Biochemist: The target is the CRISPR-associated endoribonuclease Cas2 from Pyrococcus furiosus.

Target sequence: MYIVVVYDVGVERVNKVKKFLRMHLNWVQNSVFEGEVTLAEFERIKEGLKKIIDENSDSVIIYKLRSMPPRETLGIEKNPIEEII

Starting antibody Fv, numbered sequentially along each chain: VH: QVQLQQSGPRLVRPSQTLSLTCAISGDSISKSRRWWSWIRQSPSRGLEWLGRTLVLYFAINDYAVSVKSRITVNPDTSRNQFTLQLNSVTPEDTALYYCARGAVTESEDDGTYFDYWGQGTLVTVSS VL: QSALTQPASVSGSPGQSITISCTGTSSNIGSSDDVNWYQQHPDKAPKVLLYEVSKRPSGVSSRFSGSKSGNTASLTISGLQAEDQADYHCSSPVTSNYRVFGGGTKLTVL

Structure prediction before any mutation:
Amino acid sequence: MYIVVVYDVGVERVNKVKKFLRMHLNWVQNSVFEGEVTLAEFERIKEGLKKIIDENSDSVIIYKLRSMPPRETLGIEKNPIEEII
Amino acid sequence: QVQLQQSGPRLVRPSQTLSLTCAISGDSISKSRRWWSWIRQSPSRGLEWLGRTLVLYFAINDYAVSVKSRITVNPDTSRNQFTLQLNSVTPEDTALYYCARGAVTESEDDGTYFDYWGQGTLVTVSS
Amino acid sequence: QSALTQPASVSGSPGQSITISCTGTSSNIGSSDDVNWYQQHPDKAPKVLLYEVSKRPSGVSSRFSGSKSGNTASLTISGLQAEDQADYHCSSPVTSNYRVFGGGTKLTVL
Repeated sequence: MYIVVVYDVGVERVNKVKKFLRMHLNWVQNSVFEGEVTLAEFERIKEGLKKIIDENSDSVIIYKLRSMPPRETLGIEKNPIEEII
Repeated sequence: QVQLQQSGPRLVRPSQTLSLTCAISGDSISKSRRWWSWIRQSPSRGLEWLGRTLVLYFAINDYAVSVKSRITVNPDTSRNQFTLQLNSVTPEDTALYYCARGAVTESEDDGTYFDYWGQGTLVTVSS
Repeated sequence: QSALTQPASVSGSPGQSITISCTGTSSNIGSSDDVNWYQQHPDKAPKVLLYEVSKRPSGVSSRFSGSKSGNTASLTISGLQAEDQADYHCSSPVTSNYRVFGGGTKLTVL
């Protein structure tokens, strides 16, 4: 499955969230990560985020897609998703 | 060179919807993968961030808690623009409204500042 | 209560250095290295001077410098010039997606 993760977390926790998500996903933009994951990997991502965030003040939205959407890049794209070697 | 051109009415009656448009040139709302924001300025509250939109495979929106129940930000990829709609306005919504582009810094997702701004639209909410 | 506190006004003479403070809490400035400063001339949109506390975008004079200690960020303008007369706003994230601004400081060049 392909996921897009959008977070809005307190400044005191945001660096832990970023470090954790980078281990699993690709950075797209401020507060946004994406990538292809297995179901087992998706469950591990949810479990890891729950250990970091404060559920009373933080928000994480995960969009689930069946596959990586087609895209065309013009100009500079930070941390581009690698194509097939 | 990026330019943001604002348009919309300058006088809105209480309880109506404030609607503003920000037209983008020199960049693409559908392909830039940048946050695009609305910010307002008043003497009593200073600068206040209202909301933003990011166009990826779909539109992602993020709104300030203070206006979340009344605000909509809509990208229009075919016209390379985005709009602000603020419902049920009161005289407290009288302000100078700006659109702005979120910059992307060299550091990982840390820095967010507004590098290009529209010219501003003074909206008065009055009978 | 998330407003950042700035002095309402400061003044200085040409050639002097001045410092504008921006005080928040441990939940914004105190925990963040993403403090920004904006300059705003009358009837114009804000223009970014500094980001990430002390970094200057291309085209911003080295006369503008920034620092942070505890819950207070500072903008220093050295070699004050007439065109520096403007309003100055600080900004900090409160959450990763939200930003708050200070009330602004009017700088008068005497």

Structural biologist: Every structure and binding outcome here is computed rather than measured.

Biochemist: What does heavy R33W/light T95W do?

Structural biologist: Heavy R33 makes a backbone hydrogen bond to target Q29 and a salt bridge with target E34; light T95 rests against target D8. Predicted binding is far weaker. No reliable pose emerges, but the tryptophans may be too bulky for these polar sites.

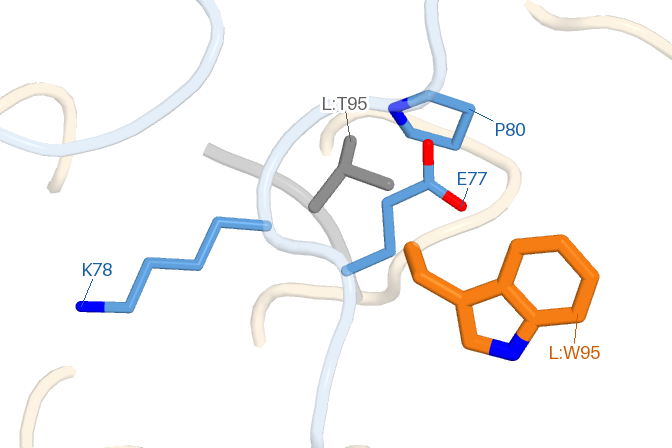
Light T95W near target E77, K78 and P80, with the old binder overlaid on the new pose (old side chain gray, new orange, target blue). The close-ups each come from a single predicted structure, whose polar contacts are dashed; only those that persist from model to model count as bonds in the text.

Biochemist: And heavy K31I/L56I?

Structural biologist: Heavy K31 grazes target E72 and L74, while heavy L56 sits against target V28. This design is predicted to bind much worse. Its placement is uncertain, so contacts cannot explain why.

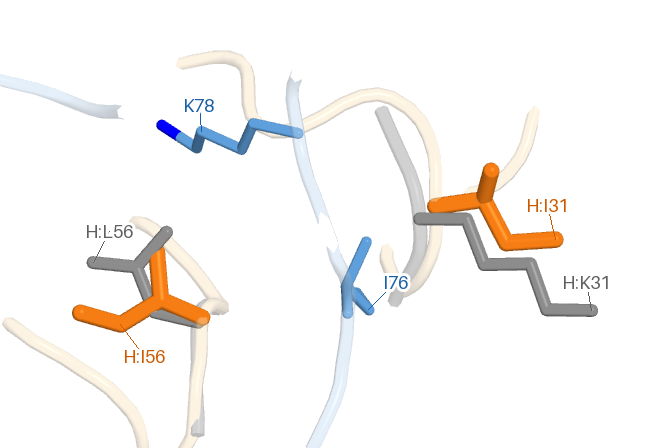
Heavy K31I/L56I in overlay, with target I76 and K78.

Biochemist: What about heavy F58I/light S96F?

Structural biologist: Heavy F58 lies against target Y63, and light S96 brushes target D8. The pair is expected to reduce affinity sharply. Lost aromatic packing could contribute, though there is no dependable pose to check.

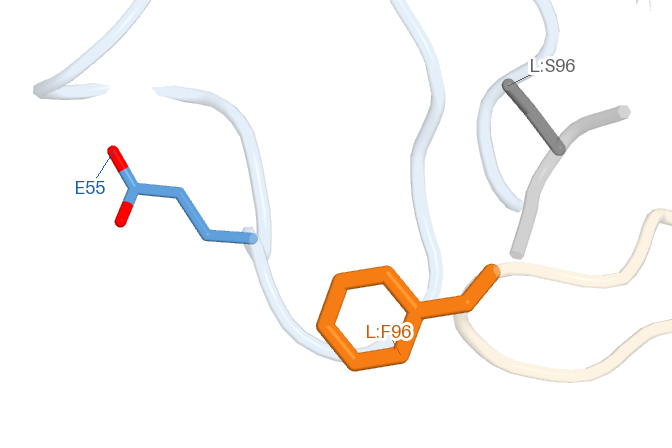
Light S96F in overlay, with target E55.

Biochemist: How does heavy Y57W/E106W fare?

Structural biologist: Heavy Y57 touches target E34 and P69, hydrogen-bonding to the glutamate; heavy E106 has no stable contact. The mutations are predicted to be strongly deleterious. The geometry is unresolved, but losing tyrosine's hydroxyl may matter.

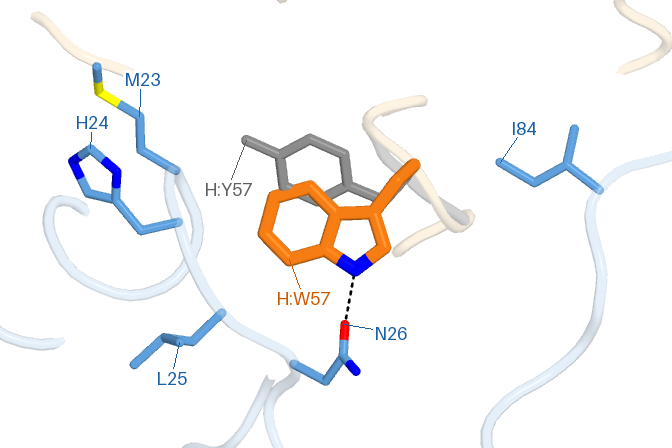
Heavy Y57W in overlay, with target M23, H24, L25 and N26.

Biochemist: Heavy L56I/light S96T?

Structural biologist: The original residues meet target V28 and, faintly, target D8, respectively. Predicted binding is much weaker, with no trustworthy pose. Both designs containing heavy L56I suffer, hinting that branching near the backbone fits poorly there, though neither isolates it.

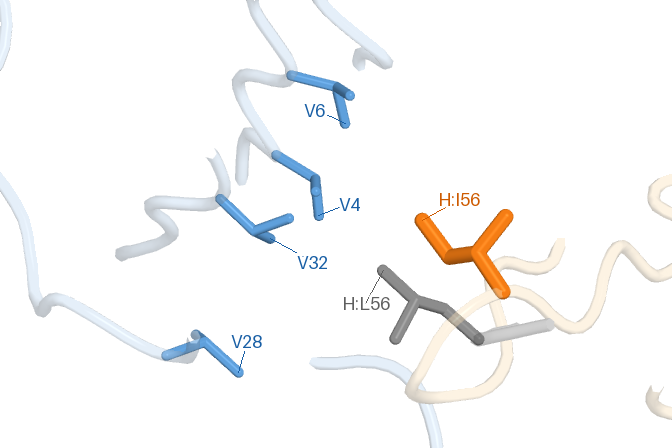
Heavy L56I with target V4, V6, V28 and V32.

Biochemist: What happens with heavy Y57I/V104E?

Structural biologist: Heavy Y57 engages target E34 and P69, while heavy V104 skims target W27 and Q29. This is expected to be a far weaker binder. The pose is uncertain, but isoleucine cannot supply tyrosine's hydrogen bond, and glutamate may be costly to bury.

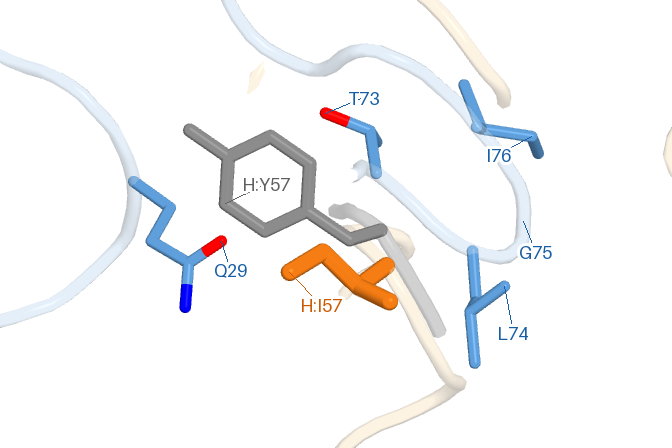
Heavy Y57I in overlay, with target Q29, T73, L74 and I76.

Biochemist: And heavy R33L/F58H?

Structural biologist: Heavy R33 contacts target Q29 and E34, and heavy F58 meets target Y63. The design is predicted to bind far worse. Without a credible pose, lost charge and poorer hydrophobic packing are only possibilities.

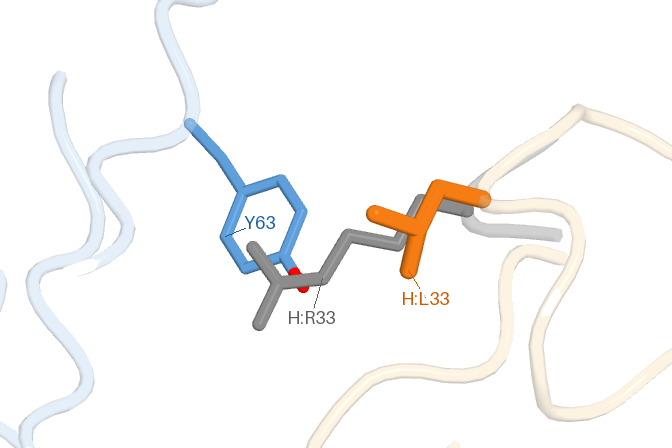
Heavy R33L in overlay, with target Y63.

Biochemist: What of heavy D109L/light S27M?

Structural biologist: Heavy D109 forms a salt bridge with target K18; light S27 just reaches target V11. The pair is expected to reduce affinity greatly, so the start remains the working design. Leucine cannot pair with lysine's charge, which may contribute, although the new arrangement is unclear.

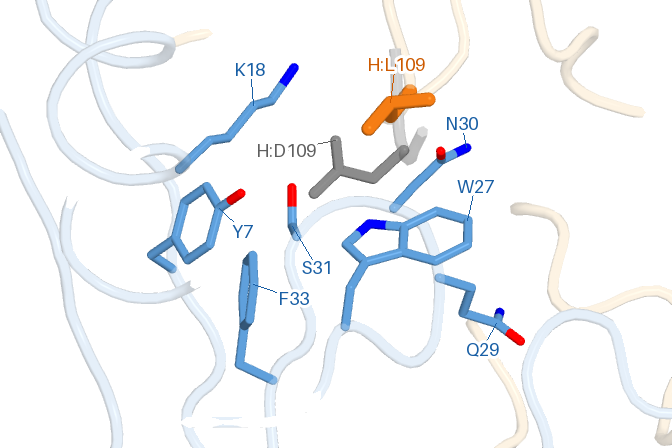
Heavy D109L with target K18, W27, Q29 and N30.

Biochemist: How about heavy A59V/light S31N?

Structural biologist: Heavy A59 has no lasting contact, and light S31 lies against target V11 and E12. Predicted binding is far stronger, and this becomes the working design. Neither position changes partners. Elsewhere, heavy Y57 gains target Y2, heavy V104 settles against target W27, and heavy E108 makes a backbone hydrogen bond to target R22. Heavy D62 no longer sits near the like-charged target D8, while heavy I60 and light P93 lose some packing. A subtle reseating may explain the gain, but neither mutation can be credited alone.

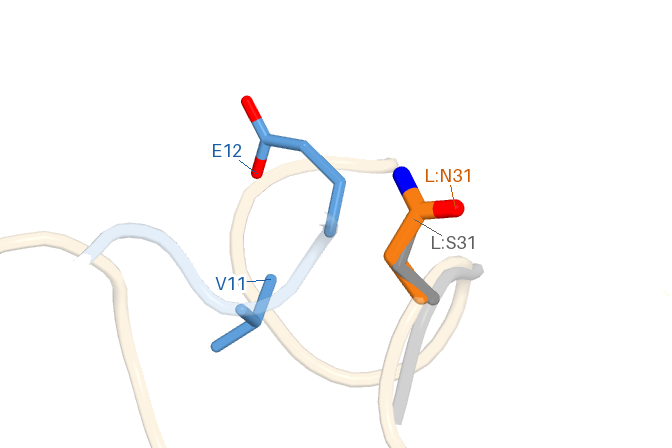
Light S31N with target V11 and E12.

Biochemist: What does heavy R34W/T112Y do?

Structural biologist: Heavy R34 grazes target Q29, and heavy T112 rests on target N30. The pair is predicted to be beneficial and joins the working design. Both positions keep their partners, but the pose shifts. Light V94 forms a backbone-to-backbone hydrogen bond with target V11, light P93 regains that valine, and light T95 hydrogen-bonds to target D8. This firmer light CDR3 grip plausibly outweighs packing lost at heavy L54, heavy Y57 and light N31.

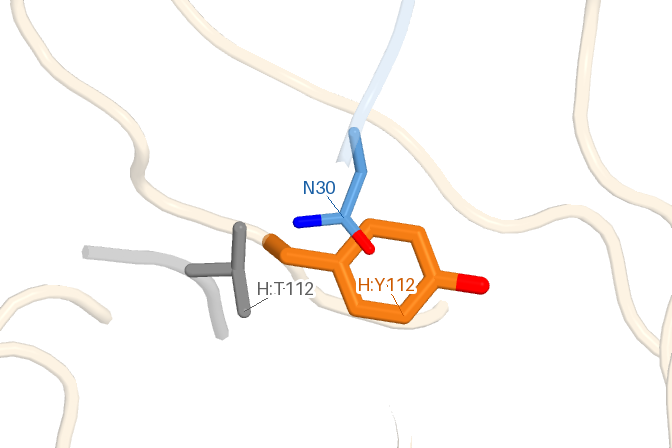
Heavy T112Y with target N30.

Biochemist: And light S27D/S96Y?

Structural biologist: Light S27 brushes target V11. Light S96 now nestles against target Y7 and V14, hydrogen-bonding to target S31 and the target V9 backbone. This is expected to be a much weaker binder. The aspartate lands near target E12, probably repelling it. The tyrosine reaches target K18 and N30 but loses serine's side-chain hydrogen bonds, and light V94 loses its backbone bond. Either mutation could be responsible.

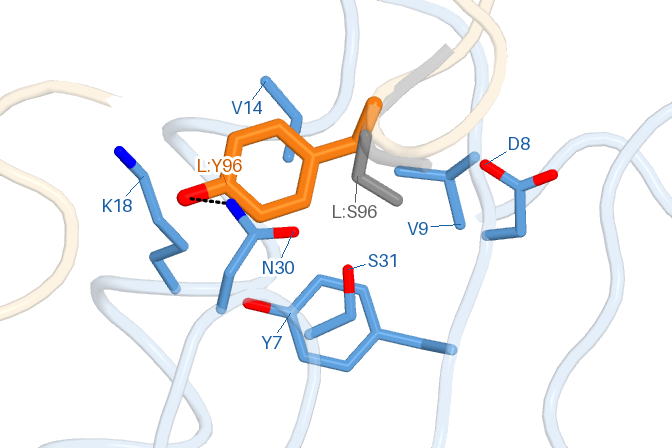
Light S96Y with target Y7, V9, V14, K18, N30 and S31.

Biochemist: Heavy W35L/F58V?

Structural biologist: Heavy W35 lies on target Q29 and hydrogen-bonds to the target N30 backbone; heavy F58 covers target V4 and Y63. The mutations are predicted to be highly deleterious. No convincing pose results, but smaller aliphatic side chains would probably sacrifice both packing and the indole hydrogen bond.

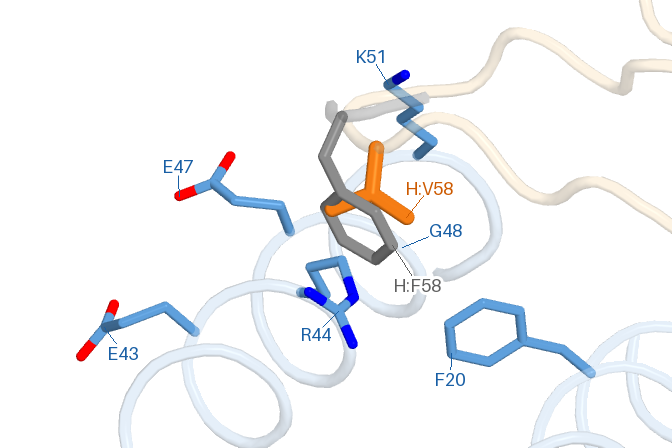
Heavy F58V in overlay, with target F20, E43, R44 and E47.

Biochemist: What about light N31I/V94L?

Structural biologist: Light N31 touches target E12, and light V94 pairs backbones with target V11. The design is predicted to bind worse. Isoleucine contacts target V11 and E12, but leucine only grazes that valine. Losing the backbone bond, along with the hydrogen bond from heavy R52 to target N30, may outweigh the added packing.

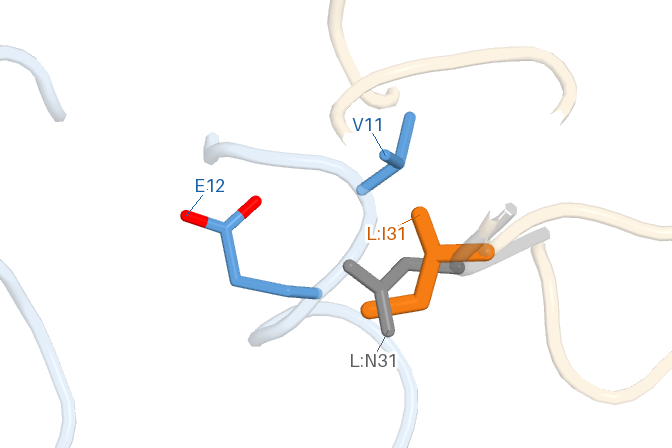
Light N31I with target V11 and E12.

Biochemist: How does heavy G102I/Y112T fare?

Structural biologist: Heavy G102 has no persistent contact, while heavy Y112 sits against target N30. The pair is expected to enhance affinity and enters the working design. The restored threonine still meets target N30, so tyrosine seems unnecessary. Heavy L54 gains target Q29, while heavy R33 loses its salt bridge and heavy Y57 loses target L65. These contacts do not explain the improvement. Heavy I102 has no steady target partner but might shape its loop.

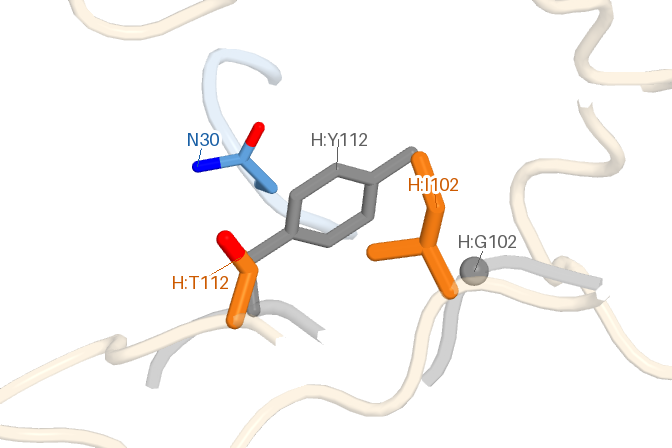
Heavy G102I/Y112T with target N30.

Biochemist: Which design ranks highest overall?

Structural biologist: That one, carrying heavy R34W/A59V/G102I and light S31N. It is predicted to bind far better than the start, with a confidently modeled interface.

Its sequence: VH: QVQLQQSGPRLVRPSQTLSLTCAISGDSISKSRWWWSWIRQSPSRGLEWLGRTLVLYFVINDYAVSVKSRITVNPDTSRNQFTLQLNSVTPEDTALYYCARIAVTESEDDGTYFDYWGQGTLVTVSS VL: QSALTQPASVSGSPGQSITISCTGTSSNIGNSDDVNWYQQHPDKAPKVLLYEVSKRPSGVSSRFSGSKSGNTASLTISGLQAEDQADYHCSSPVTSNYRVFGGGTKLTVL

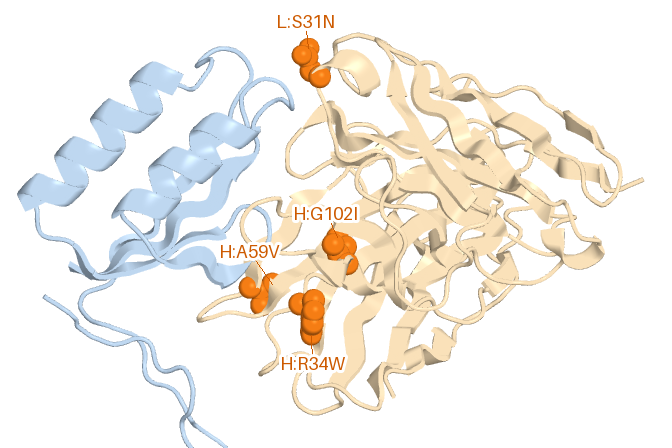
The whole final complex, with the target pale blue, the binder pale orange and side chains differing from the start as orange spheres.

Biochemist: So what does this target want from a binder?

Structural biologist: The predictions favor hydrophobic cover for its strands: heavy L56 on target V28, heavy I60 on target V6, and aromatic heavy F58 on target V4 and Y63. Aromatics that also hydrogen-bond suit the polar neighbors, with heavy Y57 at target E34 and heavy W35 at the target N30 backbone.

Acidic residues suit the basic helix, where heavy D109 makes a backbone hydrogen bond to target K18 and heavy D110 forms a salt bridge with target R22. Along target Y7 to V11, the models favor backbone pairing through light V94 and small polar side chains at light T95, S96 and N97.

They argue against replacing those heavy-chain aromatics, enlarging light positions 94 to 96, putting isoleucine at heavy 56, or adding negative charge near target E12. The predicted gains come with mutations at lightly engaged or noncontacting positions. Since mutations come in pairs, each single-position preference remains an inference.